# Reshaping a nanobody against an RpiR family regulator

The nanobody in this tutorial covers a patch of helices and loops on an RpiR family transcriptional regulator from Enterobacter cancerogenus. The patch places tyrosine and isoleucine side chains alongside asparagines and acidic residues.

Target sequence: MKNYIIKLKDNISKLAPGERKIAEYLLNNLDDLNGLSSKNMSMIVGVAQSSISKFCKKMGAKGFSELKLSLLLEHNKNQAEIKRNPHLHGSTNSNDTLPIIAEKLLHSNIESMRNTIDNLDF

Starting nanobody: QVQLQESGGGLVQPGGSLRLSCAASGFTFSRKSMRWYRQAPGEEREFVAFINRKGNYINYADSVKGRFTISRDNGKNTLYLQMNSLKPEDTAVYFCVAGLGYSGDSWGQGTQVTVSS

The predicted pose of the binder on its target:
């Protein structure tokens, strides 16, 4: 159902001004969402906390905590893919041979699974 | 230890300009979002400006938008606030703040800005 990063990007031009402020902050601060509360965001962005809650629900999340967690997980996945395949994210160089590409993909999938496990709270 | 030292405050006439600096040490400056706050006598601390780690998201309080410019130099571990078209209502102690919220935030000691004819 959900890539919230893409959904935010695709909808940003259609958002009301307050909603756009929220979306712009989230998209420009994906590296810095850990520890962010709706209260902090309300102060930083200049919108009411209720507007943040409404926006999260409009985007299909149950609330700010769910949207934040989903954005963090999606962002970490995207960053792991960039590290495994830098040429696929703006590189103009495709010098890797097919066996090297296959090996890089295998190692990247293993590391992605390890990172997911390491980020769980047991 | 985290240290934030503000400088550049002073007395200025209405319409004048000041540039505040905040030198940071004791933490990785480039990994912290930064803010400016101000406090007038007898008032609560008021948000002034925010800049994220990369400098690609900036927001201002409505009262200063268009007159103040926040910036950062991650190579020099320094936060700036350029204040133009200053008004008497801008008179306050200005604080440099590292972090996103009150818990775990680091605050400087503040620098006085006085706008008076």
């Amino acid at each position: 159902m959900k890539n919230y990063i893409i959904k935010l990007k695709d909808n940003i031009s259609k958002l009301a001004p307050g909603e756009r402020k929220i979306a712009e902050y989230l998209l420009n601060n994906l590296d810095d969402l850990n520890g962010l509360s709706s209260k902090n965001m309300s102060m930083i962005v200049g919108v009411a906390q209720s507007s943040i809650s409404k926006f999260c629900k409009k985007m299909g999340a149950k609330g700010f905590s769910e949207l934040k967690l989903s954005l963090l997980l999606e962002h970490n996945k995207n960053q792991a893919e960039i590290k495994r395949n830098p040429h696929l994210h703006g590189s103009t160089n495709s010098n890797d041979t097919l066996p090297i590409i296959a090996e890089k993909l295998l190692h990247s999938n293993i590391e992605s699974m390890r990172n997911t496990i390491d980020n769980l709270d047991f | 230890q985290v240290q934030l030292q503000e400088s550049g405050g002073g007395l200025v006439q209405p319409g004048g300009s000041l540039r505040l600096s905040c030198a940071a040490s004791g933490f990785t400056f480039s990994r912290k979002s930064m803010r400016w706050y101000r406090q007038a006598p007898g008032e609560e601390r008021e948000f002034v400006a925010f800049i994220n780690r990369k400098g690609n998201y900036i927001n201002y309080a409505d009262s200063v938008k268009g007159r103040f410019t926040i910036s950062r130099d991650n190579g020099k571990n320094t936060l700036y606030l350029q204040m133009n078209s200053l008004k008497p209502e801008d008179t306050a102690v200005y604080f440099c703040v590292a972090g996103l919220g009150y818990s775990g935030d680091s605050w400087g000691q503040g620098t006085q800005v006085t706008v008076s004819s």

All structures and binding outcomes here are computer predictions, not measurements. Residues are numbered sequentially along each chain, without an antibody numbering scheme. Each mutant is built from and compared with the working design, the best one so far.

## F50I

Problem: Binder F50, in CDR2, rests against target Y25 and I44. Would isoleucine help or hurt the interaction?

Solution: Neither, really, by prediction, so F50 stays. Isoleucine keeps I44 but loses Y25, and the binder shifts. Its S33 loses a hydrogen bond to target D32, while its R53 trades a hydrogen bond to target D31 for a salt bridge. This rearrangement may offset the missing ring.

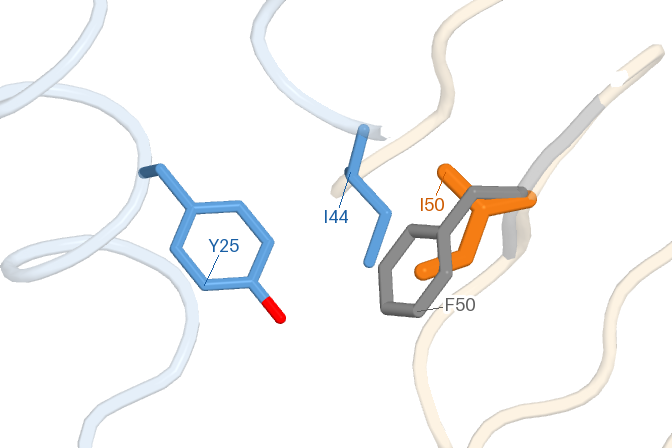
F50I beside target Y25 and I44, with the old side chain gray, the new one orange and target residues blue. Only one of the repeated predictions is pictured each time, with dashes for its possible hydrogen bonds; a bond that most other predictions lack is treated as absent in the text.

## R53F+N56L

Problem: In CDR2, R53 lies against target D31 and hydrogen-bonds to its backbone, while N56 grazes target N28. What's the verdict on making both hydrophobic?

Solution: Unfavorable: predicted binding is weaker, and the pair is dropped. The mutant has no reliable placement. Phenylalanine probably suits the acidic loop poorly, though either mutation could be responsible.

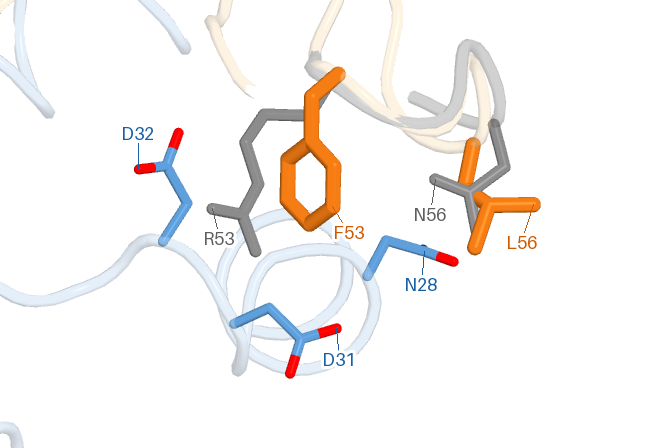
R53F+N56L overlaid on the earlier pose, near target N28, D31 and D32.

## Y57L+L100F

Problem: Y57 in CDR2 covers target E24, Y25 and N28, and the backbone of L100 in CDR3 hydrogen-bonds to target N40. Is binding impaired by Y57L+L100F?

Solution: Yes, it is predicted to be, so the working design stands. No dependable complex emerges. Leucine may cover the helix less well than a flat ring, but this pair cannot separate the two effects.

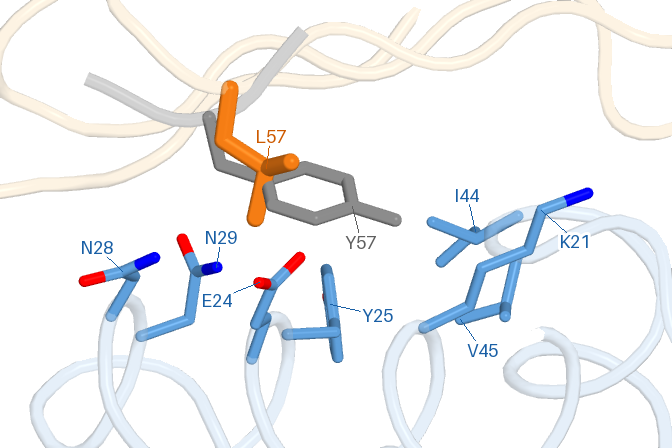
Y57L with target residues including E24, Y25 and N28.

## Y57F

Problem: Would removing only the hydroxyl of binder Y57, which lies over target E24, Y25 and N28, help or hurt?

Solution: It hurts predicted binding and leaves the placement uncertain, so tyrosine stays. The hydroxyl appears to matter, perhaps because its surroundings are polar, although no modelled hydrogen bond explains this.

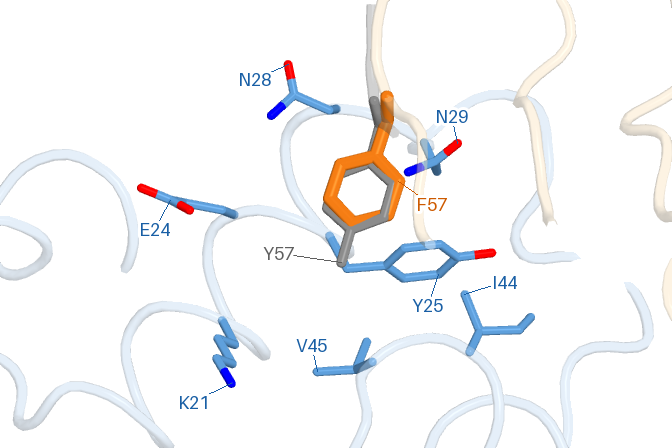
Y57F near target E24, Y25 and N28.

## N52G+L100G

Problem: N52 in CDR2 hydrogen-bonds to target N29 and the N28 backbone, while binder L100 reaches target N40 through its own backbone. What's the verdict on glycine at both?

Solution: Unfavorable: computed binding weakens, and neither is kept. The binder finds no convincing position. Losing the asparagine's amide, loosening the loops, or both could be the cause.

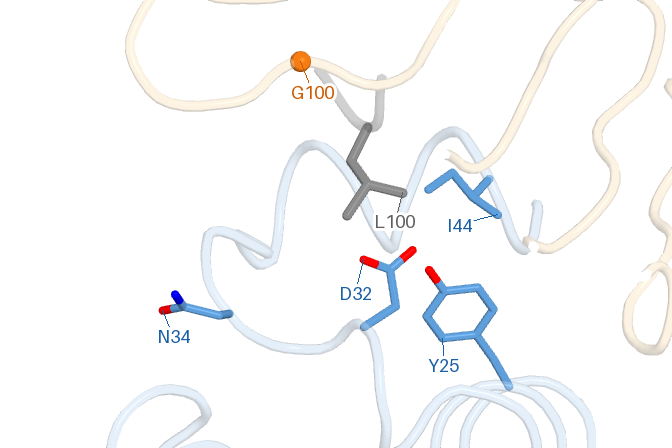
L100G overlaid on the earlier pose, near target Y25, D32, N34 and I44.

## Y102N

Problem: Y102 in CDR3 only brushes target N40. Is binding impaired by asparagine here?

Solution: Not at all; predicted binding is enhanced, and Y102N joins the working design. The new residue hydrogen-bonds to target N40 and the G35 backbone, suggesting that a small amide fits where the ring contributes little. Binder R53 also gains a salt bridge to target D32, and binder L100 meets target L36.

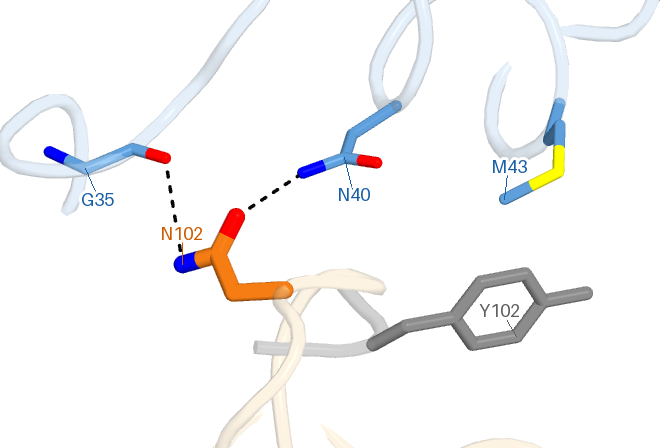
Y102N beside target G35, N40 and M43.

## L100F+N102P

Problem: Binder L100 now touches target L36 and bonds to N40, and binder N102 holds its new hydrogen bonds. Would L100F+N102P help or hurt?

Solution: The pair helps in the prediction, and both carry forward. F100 spreads across target G35, L36, N40 and I44, while P102 makes no lasting contact. Binder R35 also reaches target I44. Broader packing may outweigh the lost hydrogen bonds, and proline may stiffen CDR3, but neither effect is isolated. The earlier setback with L100F may therefore reflect its partner, Y57L.

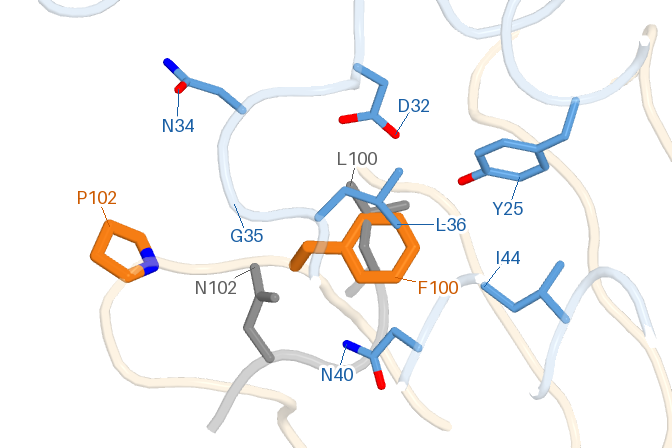
L100F+N102P with target residues including G35, L36, N40 and I44.

## R35Y+Y57V

Problem: R35 in CDR1 leans on target I44, and binder Y57 on target Y25 and N28. What's the verdict on R35Y+Y57V?

Solution: Strongly unfavorable: predicted binding is far weaker, and both are discarded. There is no trustworthy pose to inspect. Each mutant lacking Y57 has fared worse, which casts suspicion on valine without clearing R35Y.

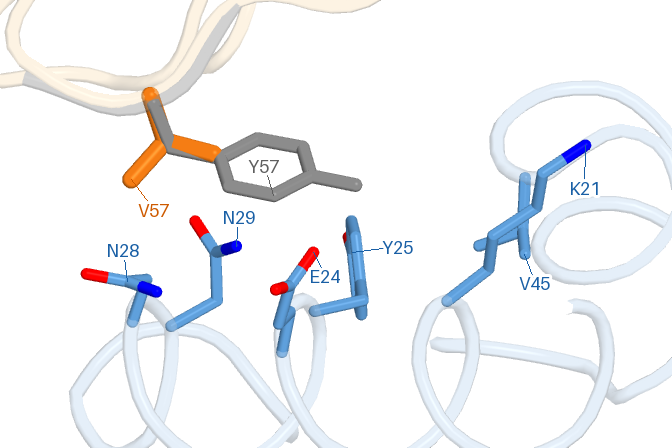
Y57V overlaid on the earlier pose, near target E24, Y25 and N28.

## F50W

Problem: Binder F50 still sits against target Y25 and I44. Is binding impaired by a larger ring?

Solution: Yes, severely, according to the prediction, so F50 remains. The mutant cannot be placed with confidence, possibly because tryptophan is too bulky for this space.

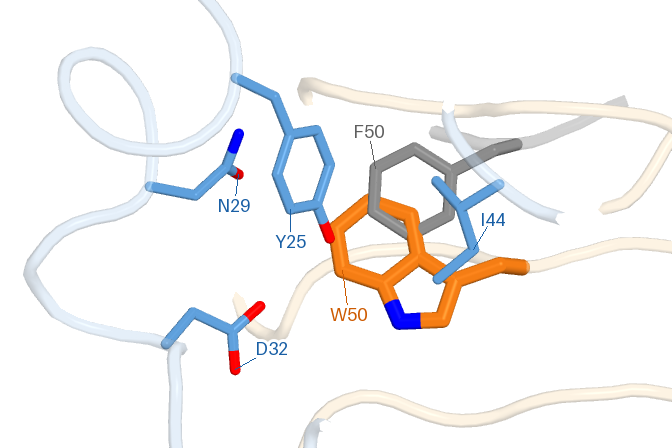
F50W among target Y25, N29, D32 and I44.

## S33K+N52S

Problem: S33 in CDR1 now just skims target D32, while binder N52 hydrogen-bonds to target N28 and N29. Would S33K+N52S help or hurt?

Solution: It hurts modelled binding greatly and is rejected. No clear docking arrangement appears. Despite its complementary charge, lysine may crowd the acidic loop, or serine may be too short to replace the amide.

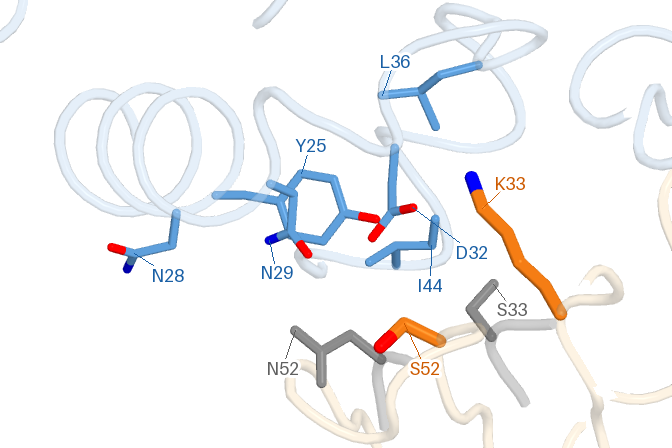
S33K+N52S with target residues including N28, N29 and D32.

## D105E

Problem: D105 in CDR3 has only marginal contact with target N40. What's the verdict on lengthening it to glutamate?

Solution: Favorable: predicted binding is stronger, and E105 is kept. It has no stable contact with the target, so the contacts do not explain the gain.

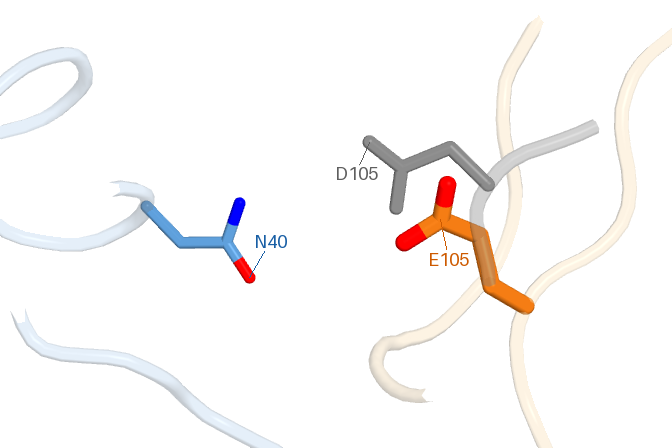
D105E near target N40.

## F50V

Problem: Binder F50 now contacts target Y25, N29 and I44. Is binding impaired by valine here?

Solution: Yes, computed binding falls sharply, and the mutation is dropped. Valine reaches only I44, probably being too small to span the patch. Elsewhere, binder K54 gains a salt bridge to target D31 while binder R53 loses its bridge to target D32.

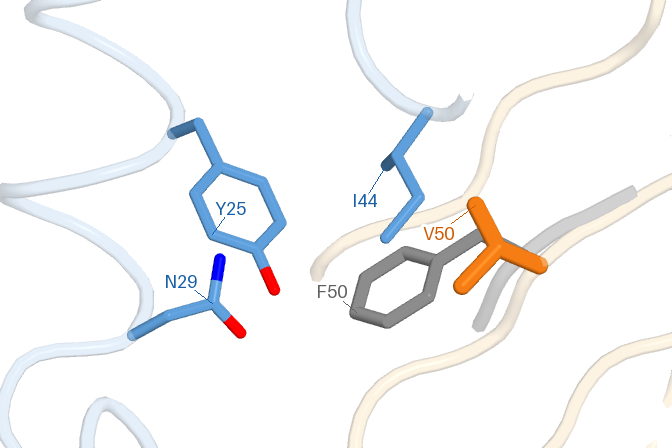
F50V beside target Y25, N29 and I44.

## S33G+N59T

Problem: Binder S33 now hydrogen-bonds to target D32 through both backbone and side chain. N59 in CDR2 bonds to the backbone of target I44. Would S33G+N59T help or hurt?

Solution: It is predicted to help, and both enter the working design. G33 keeps the backbone bond and T59 keeps the bond to I44, while binder R53 loses contacts with target D31 and D32. Smaller side chains may ease the fit, but the contacts show no clear reason, and neither mutation can claim the credit alone.

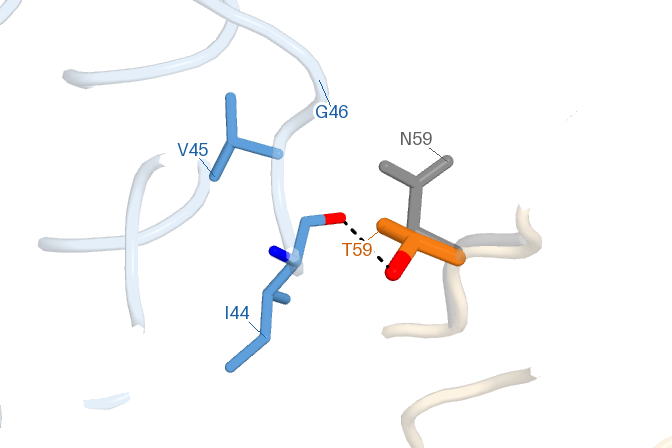
N59T beside target I44, V45 and G46.

## N52D

Problem: Binder N52 hydrogen-bonds to the backbone of target N28. What's the verdict on aspartate, similar in shape but charged?

Solution: Very unfavorable: expected binding is far weaker, so N52 stays. Aspartate bonds to target N29 instead. Binder R35 and F47 lose target I44, and binder Y37 loses target M43. A carboxylate cannot donate a hydrogen bond to a backbone carbonyl, and its charge may be unwelcome near the acidic loop.

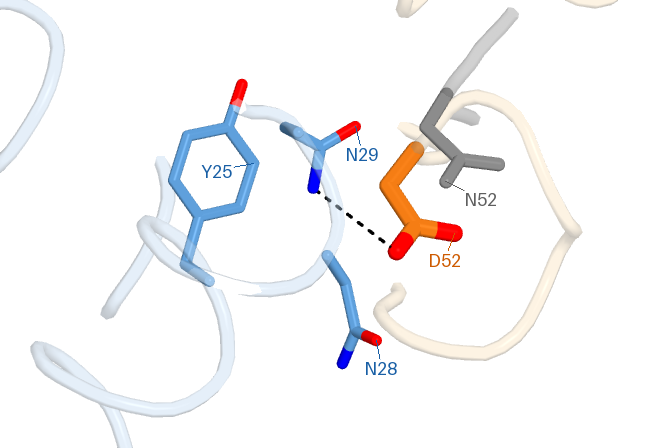
N52D beside target Y25, N28 and N29.

## F50I in the current working design

Problem: Binder F50 touches target Y25, N29 and I44, and several other binder positions have changed since isoleucine was first tried. Is binding impaired by F50I now?

Solution: Yes, heavily, by prediction, and phenylalanine is retained. Isoleucine reaches Y25 and I44 but misses N29, and binder R35 and T59 lose their hold on target I44. The remodelled interface may be less able to rearrange around a smaller residue. A mutation that is neutral in one background can be costly in another.

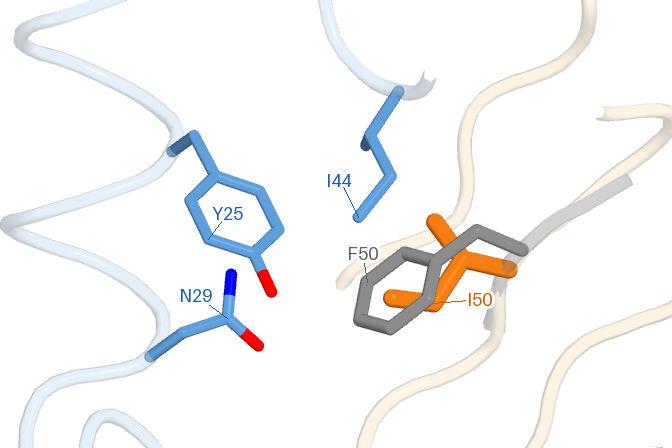
F50I among target Y25, N29 and I44.

## N56S

Problem: N56 in CDR2 lies at the edge of the interface, scarcely meeting target N28. Would serine help or hurt?

Solution: Neither, really: predicted binding is about the same, and N56 stays. Serine makes no persistent contact, so there is probably little to lose here.

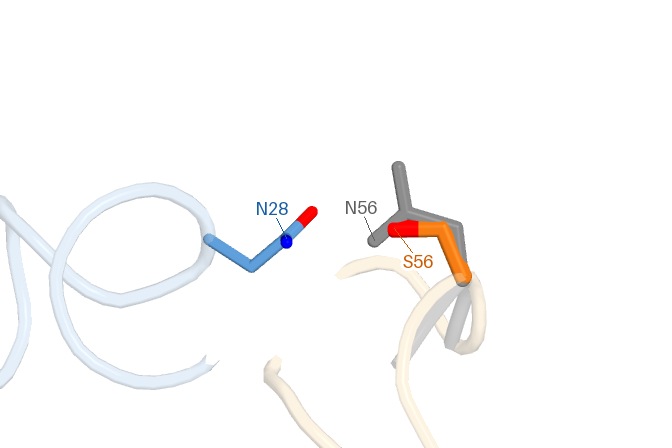
N56S near target N28.

## What this target wants

The best design carries S33G+N59T+L100F+N102P+D105E. It is predicted to bind far better than the starting nanobody, with a confidently modelled interface.

Final nanobody: QVQLQESGGGLVQPGGSLRLSCAASGFTFSRKGMRWYRQAPGEEREFVAFINRKGNYITYADSVKGRFTISRDNGKNTLYLQMNSLKPEDTAVYFCVAGFGPSGESWGQGTQVTVSS

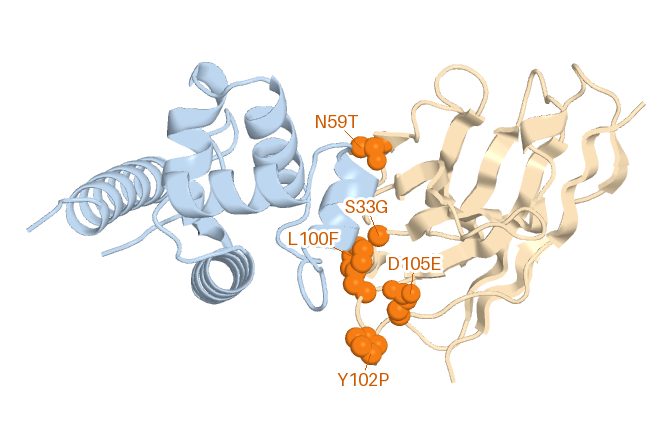
The final complex, with the target pale blue, the binder pale orange and side chains that differ from the start as orange spheres.

The predictions favor aromatic coverage of the target. Binder F50 spans target Y25, N29 and I44, binder Y57 lies along target E24, Y25 and N28, and binder F100 covers target G35, L36, N40 and I44. The binder's R35 and its framework residues Y37 and F47 complete the packing around target M43 and I44.

Around this core, they favor well-placed polar groups. The binder's N52 amide and T59 bond to the target backbone at N28 and I44 respectively, its G33 backbone bonds to target D32, and its positive R53 pairs with target D31. P102 and E105 belong to the favored CDR3 without steadily touching the target.

The predictions argue against resizing binder F50, replacing Y57 even with phenylalanine, or making N52 acidic. Lysine at binder position 33, tyrosine at 35, phenylalanine at 53 and glycine at 100 also warrant caution, although each is tested only alongside another mutation.